# Mutational analysis of a minibinder against a tetratricopeptide repeat protein

The target was a tetratricopeptide repeat-containing protein from Paracoccaceae.

Target sequence: MELDETVAERIDFLAEEGNALLDGQGDWRGAIEVWKKALGMLPAPDTQWSQAVWLYASIGSAWLEGGDRDNALQAFDNAYRSEDGHLNPFVLLNLGSLLRGRDDEAAVQLLLRAYMLEGGEIFADGNESDLKFLAEHVDLTRPVG

Starting binder sequence: LPELFREFLKKVYENPEKGEEILEEFLEKFAGYGLSDKYWEYLEAWMEEVVEMAKKEKEEKEQ

The two are predicted to dock like this:
């Protein structure tokens, strides 16, 4: 299923506007509002569109910048449920990280999936404790036998 | 692990109709790792899901 070209271009514009707000100004609230506006342009259900994974993951990142782990968790869960979200390493990493202490079994599963897709490098810039947590549950470095 | 899993992904997406054969092949290769039975079940379920996704993408292209 293909999204109308004009709608897709408008969403791309809003996505870049949100990036500028968050990365350029630290305005995580403004970024969320813009990205929610972009989500509202997707025909229902929004999770069927490839844009939804990116938009929800961006919103999740903005909530983390604002210190709201509950809303970040909800956003990354929506990204996970979106088209191809369960194969997106960034979504898997952040959702797994947020579930530590809430549902450790789910956290290990999601972090393992992120590791299987991208290796240890995805953990290098601020997720080192997540890799350590994963390694305490799973032997990542050698086969048995 | 990541190198082996990437090989699995490549083979499944190149030949989705043989996904079950490829799945069995790679599950045997992963059996040498020291995961608990619980985490092996999770990995197997995810690999099965990947096979189904690859088949769905092939089906969509044929329409």
């Amino acid at each position: 299923m293909e999204l109308d070209e004009t709608v897709a271009e408008r969403i791309d514009f809003l996505a870049e506007e949100g990036n500028a707000l968050l990365d350029g100004q630290g305005d995580w609230r403004g970024a969320i509002e813009v990205w929610k506006k972009a989500l509202g342009m997707l025909p229902a259900p929004d999770t069927q569109w490839s844009q939804a994974v990116w938009l929800y993951a961006s919103i999740g990142s903005a909530w983390l910048e604002g210190g709201d782990r509950d809303n970040a968790l909800q956003a990354f869960d929506n990204a996970y449920r979106s088209e191809d979200g369960h194969l997106n390493p960034f979504v898997l990493l952040n959702l797994g990280s947020l579930l530590r202490g809430r549902d450790d079994e789910a956290a290990v599963q999601l972090l393992l999936r992120a590791y299987m897709l991208e290796g240890g490098e995805i953990f290098a810039d601020g997720n080192e404790s997540d890799l350590k947590f994963l390694a305490e549950h799973v032997d990542l470095t050698r086969p048995v036998g | 692990l990541p190198e082996l899993f990437r090989e699995f992904l490549k083979k499944v997406y190149e030949n989705p109709e043989k996904g079950e054969e490829i799945l069995e092949e790679f599950l045997e290769k992963f059996a040498g790792y020291g995961l608990s039975d619980k985490y092996w079940e999770y990995l197997e379920a995810w690999m099965e899901e990947v096979v189904e996704m690859a088949k769905k993408e092939k089906e969509e292209k044929e329409q």

All structures and mutation effects were inferred from computed models rather than measured.

## Step 1. L35→W + Y39→R

The binder bearing L35→W + Y39→R was predicted to perform like the reference (the best design so far, here the starting binder). In a binder loop, W35 kept the leucine's contact with target V138, reached L112 and hydrogen-bonded to the D139 backbone. On binder helix 3, R39 stayed against target V138 but traded packing on V108 for a salt bridge to E105. These gains and losses may have offset each other, and neither mutation was kept.

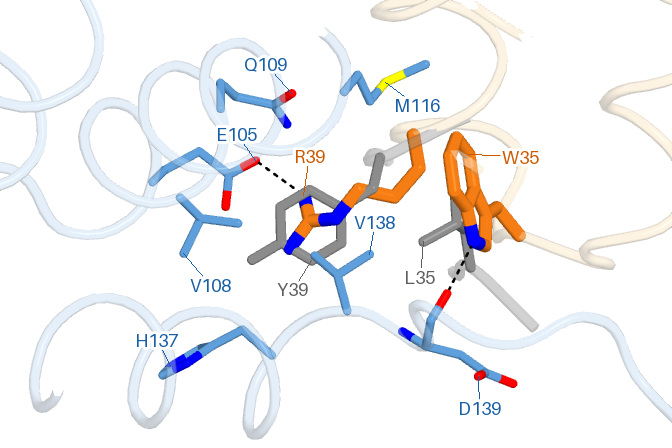
Y39→R and L35→W near target E105, V108, V138 and D139, with old side chains in gray, new ones in orange and target residues in blue. The close-ups each come from a single predicted structure, whose polar contacts are dashed; the discussion ignores those that don't recur across predictions.

## Step 2. L1→A + Y39→E

Relative to the reference, L1→A + Y39→E seemed to leave predicted complex formation unaffected. Binder L1 had rested on target M116, and binder Y39 on target V108 and V138. The variant could not be placed reliably, so it was unclear why removing both hydrophobic side chains cost nothing. The pair was dropped.

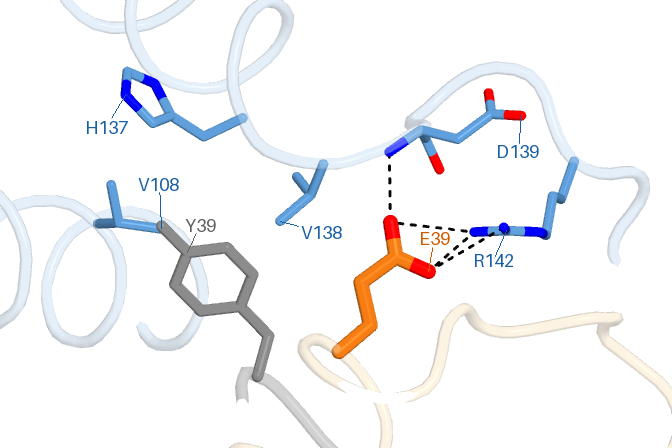
Y39→E with target V108, H137, V138, D139 and R142.

## Step 3. Y42→F

Checked in silico, Y42→F looked like a wash and was not retained. The mutation removed the hydroxyl from a helix 3 ring that lay against target Q109. The modelled binding mode was too uncertain to show whether that contact survived.

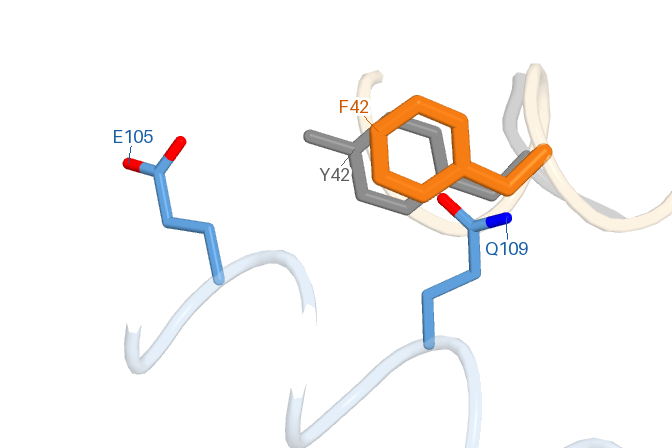
Y42→F beside target E105 and Q109.

## Step 4. L1→M

The binder bearing L1→M matched the reference in the predictions. At the binder's N-terminus, methionine leaned on target M116 as leucine had, consistent with their similar size and hydrophobicity. A hydrogen bond also appeared between binder Y42 and target E105, without evident benefit. L1 remained.

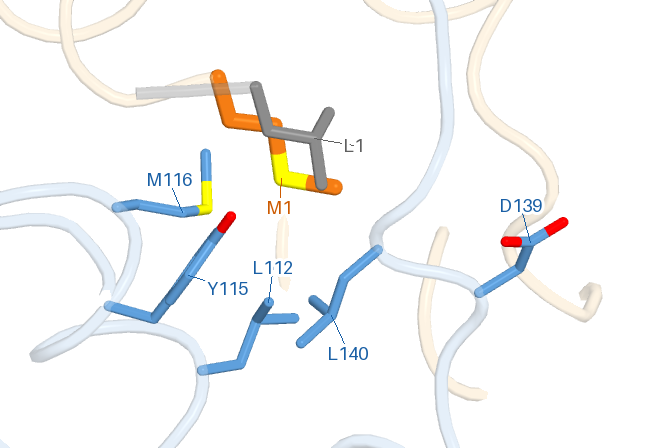
L1→M near target L112, Y115 and M116.

## Step 5. Y13→F + Y42→F

Y13→F + Y42→F appeared neither to favor nor to disfavor the modelled complex. On binder helix 1, Y13 had only grazed target L87, and F13 made no consistent contact. Binder F42 still packed against target Q109. Neither hydroxyl seemed important in this pose, and the reference stood.

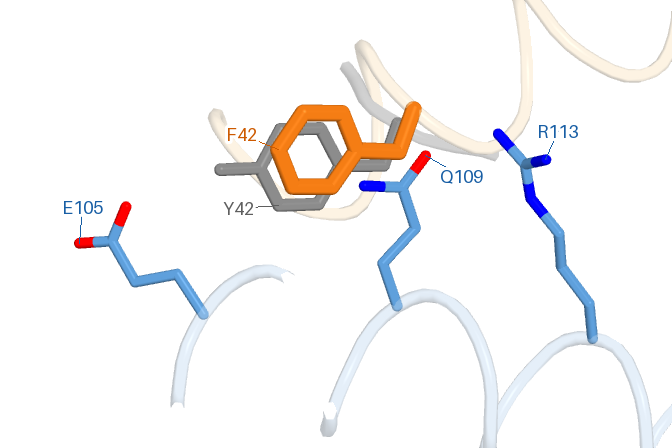
Y42→F among target E105, Q109 and R113.

## Step 6. G32→L

In silico, G32→L came out about even with the reference. On binder helix 2, glycine had only brushed target P143 and V144, whereas leucine packed against P143. This added contact, near the end of the target chain, was perhaps too peripheral to matter. The mutation was set aside.

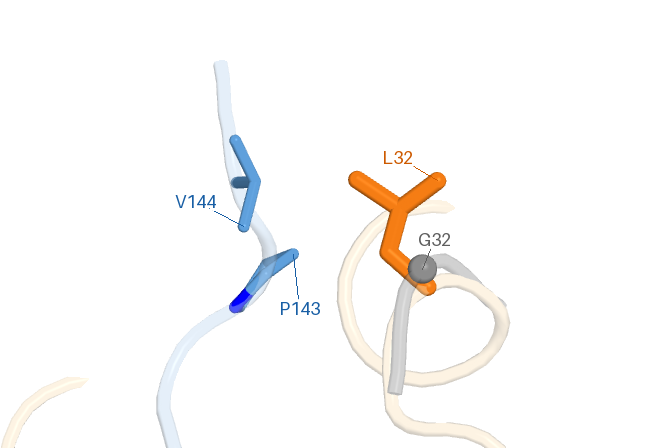
G32→L next to target P143 and V144.

## Step 7. G32→L + W46→H

The binder bearing G32→L + W46→H was predicted to underperform the reference. W46, on binder helix 3, had sat against target L87, R113, M116 and L117, and the variant had no dependable pose. Because G32→L alone was neutral, histidine was the likely cause: its small, polar ring would suit this largely hydrophobic patch poorly. Both mutations were discarded.

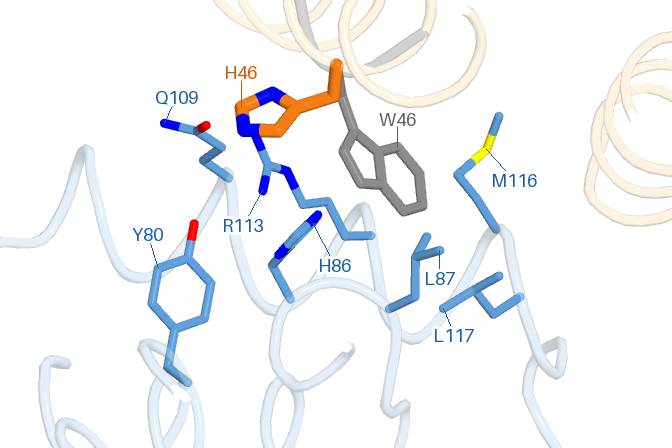
W46→H, laid onto the reference pose, with target L87, R113, M116 and L117.

## Step 8. W46→F

Relative to the reference, W46→F seemed to strongly favor predicted complex formation. Phenylalanine contacted the same target residues as tryptophan (L87, R113, M116 and L117), but the binder shifted. Binder L9 and Y13 came to rest on target L87, binder P2 moved from target Y115 and G119 to E118, and binder L1 left target M116.

A ring smaller than tryptophan but, unlike histidine, wholly nonpolar may have let the helices seat better on this patch. The variant became the reference.

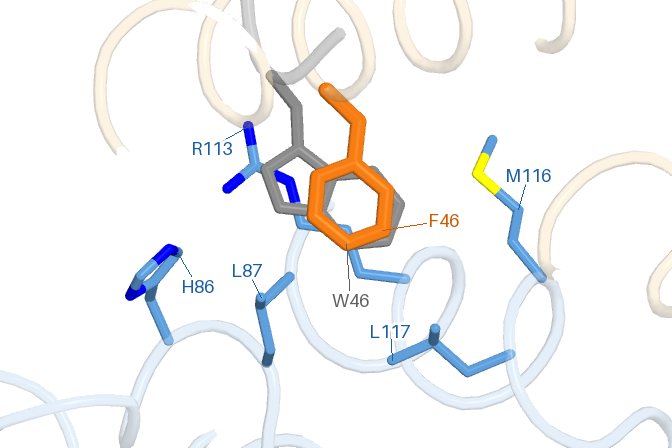
W46→F against target H86, L87, R113, M116 and L117.

## Step 9. R6→K + E57→K

Evaluated in silico, R6→K + E57→K looked like an upgrade. On binder helix 1, K6 preserved the arginine's hydrogen bond to the target L117 backbone and added a salt bridge to E118. On helix 3, binder E57 had placed a negative charge near target E83 and D84, whereas K57 formed salt bridges with both. Better charge matching plausibly explained the gain, although the two contributions were not separated. Both mutations were carried forward.

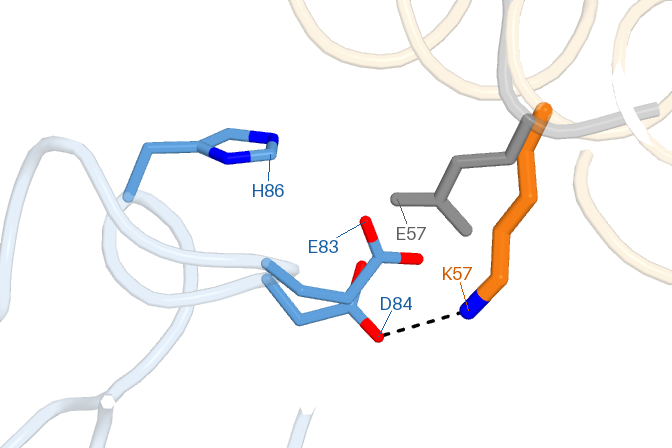
E57→K near target E83, D84 and H86.

## Step 10. F5→L + E60→R

The binder bearing F5→L + E60→R outperformed the reference in the predictions. On binder helix 1, F5 had touched only target L117, while L5 packed against both M116 and L117. Near the end of helix 3, binder E60 had no lasting partner, whereas R60 formed a salt bridge with target E83. Binder Y13 also gained a hydrogen bond to target H86, and binder L9 lost contact with target L87.

A closer hydrophobic fit, more positive charge at the acidic loop, or both could have accounted for the result. The pair entered the reference.

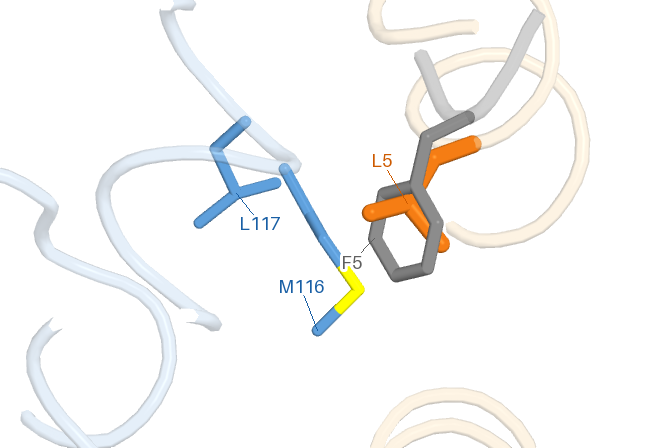
F5→L beside target M116 and L117.

## Step 11. W40→F

W40→F seemed to have no effect on modelled complex formation. Neither ring at this helix 3 position in the binder made sustained contact with the target, which probably explained why a substitution that mattered at position 46 did nothing here. W40 was left in place.

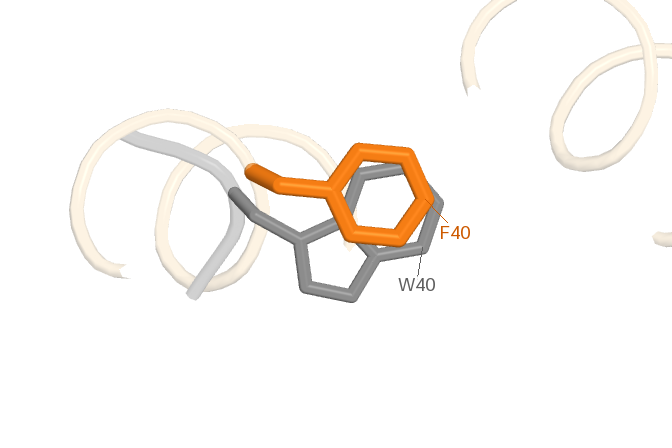
W40→F, with no target residue close enough to be drawn.

## Step 12. L5→S

Checked in silico, L5→S looked like a downgrade. Binder S5 hydrogen-bonded to the backbone of target M116 but gave up the leucine's packing on M116 and L117. Binder L9 picked up a contact with target L117 as binder P2 lost one. The new hydrogen bond apparently could not make up for the lost hydrophobic coverage, and L5 was retained.

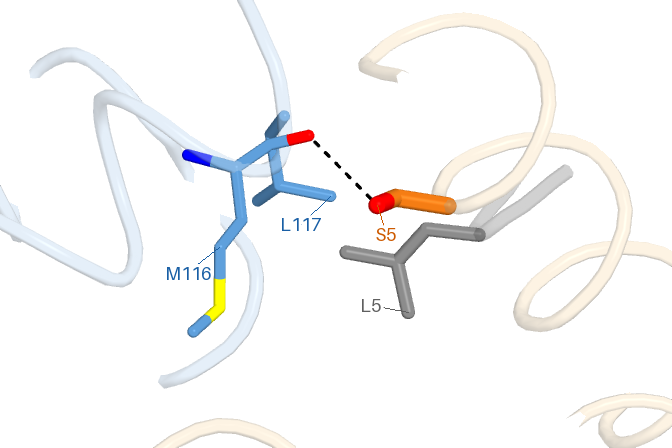
L5→S beside target M116 and L117.

## Step 13. Y39→N + E49→R

The binder bearing Y39→N + E49→R was predicted to fall far short of the reference. In the reference pose, binder Y39 covered target L112, Y115, M116, V138 and L140, and binder E49, also on helix 3, formed a salt bridge with target R113. No reliable pose emerged for the variant.

Asparagine would cover less of that hydrophobic surface, and arginine would face a like charge. Neither effect was isolated, and Y39 had tolerated charged replacements in steps 1 and 2, before the pose shifted. The pair was rejected.

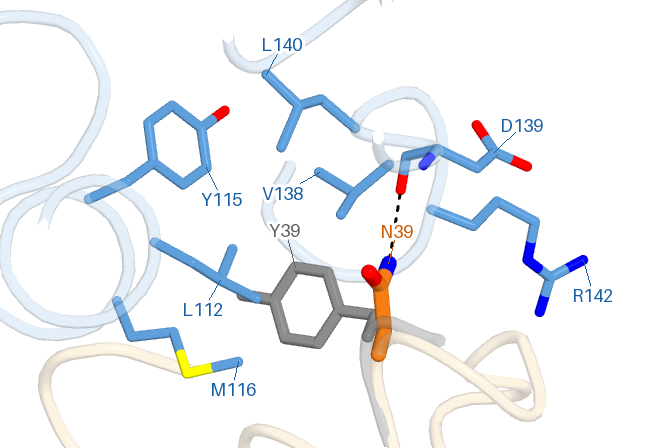
Y39→N with target L112, Y115, M116, V138 and L140.

## Step 14. Y13→Q + M53→Y

Relative to the reference, Y13→Q + M53→Y seemed to leave the predicted association unchanged. Binder Q13 lost the tyrosine's hydrogen bond to target H86 and only skimmed L87. On helix 3, binder Y53 kept the methionine's contact with target H86, packed against D84 and hydrogen-bonded to its side chain and backbone. The two changes may have cancelled, and neither was adopted.

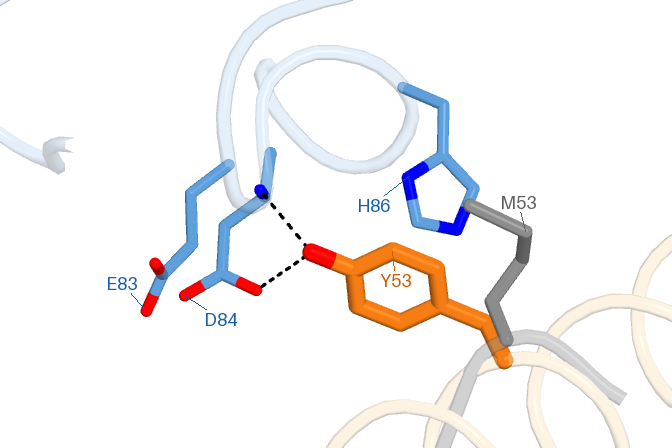
M53→Y near target E83, D84 and H86.

## Step 15. Y42→D + E49→S

In silico, Y42→D + E49→S looked like a major downgrade. Binder Y42 had hydrogen-bonded to target E105 and packed against V108, Q109, L112 and V138. Aspartate would remove that ring and bring a negative charge near E105, while serine at binder position 49 could not form the salt bridge to target R113. The variant's pose was uncertain, and either mutation could have been responsible. Both were discarded.

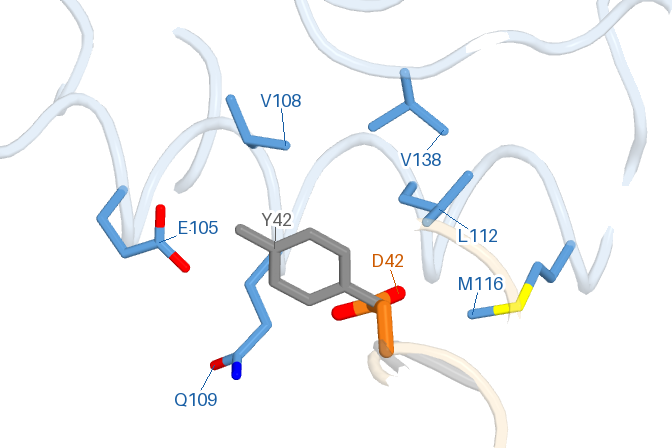
Y42→D, laid onto the reference pose, with target E105, V108, Q109, L112 and V138.

## Step 16. L5→M + L43→M

The binder bearing L5→M + L43→M was predicted to perform on a par with the reference. Binder M5 touched target M116 and L117 more lightly than leucine had, while binder M43, on helix 3, preserved the contact with target M116. Unlike serine, methionine kept position 5 hydrophobic, which may explain the tolerance. The reference was unchanged.

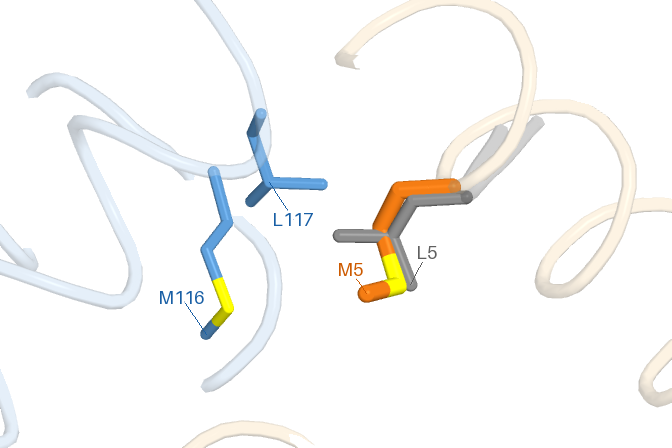
L5→M beside target M116 and L117.

## Best design and target preferences

The best design, from step 10, carried F5→L + R6→K + W46→F + E57→K + E60→R. It had a confidently modelled interface and was predicted to far outperform the starting binder.

Final binder sequence: LPELLKEFLKKVYENPEKGEEILEEFLEKFAGYGLSDKYWEYLEAFMEEVVEMAKKKKERKEQ

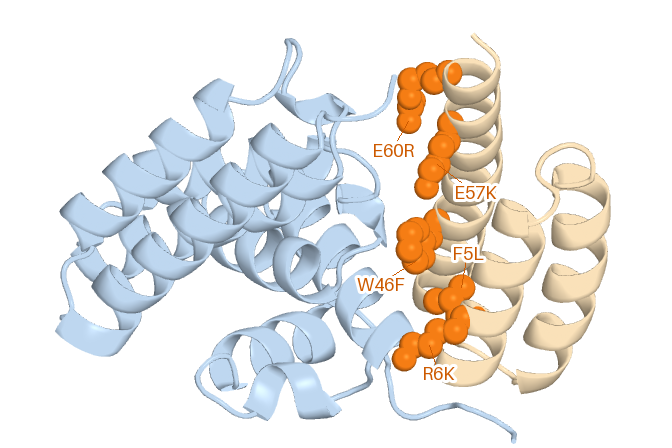
The whole final complex, with the target in pale blue, the binder in pale orange and side chains that differ from the start as orange spheres.

The predictions favored nonpolar side chains of moderate size against target L87, M116 and L117. Phenylalanine at binder position 46 gave the only gain traced to a single mutation, supported by leucine or methionine at positions 5 and 43. Binder Y39 and Y42 covered the neighboring target surface around L112 and V138.

Around this core, the favored designs matched the target's charges: binder K57 and R60 faced the acidic loop at target E83 and D84, binder K6 met target E118, and binder E49 paired with target R113.

The predictions disfavored polar residues at binder positions 5 and 46 and, most sharply, replacing E49 together with Y39 or Y42. Extra peripheral contacts, as at binder position 32, brought no predicted benefit.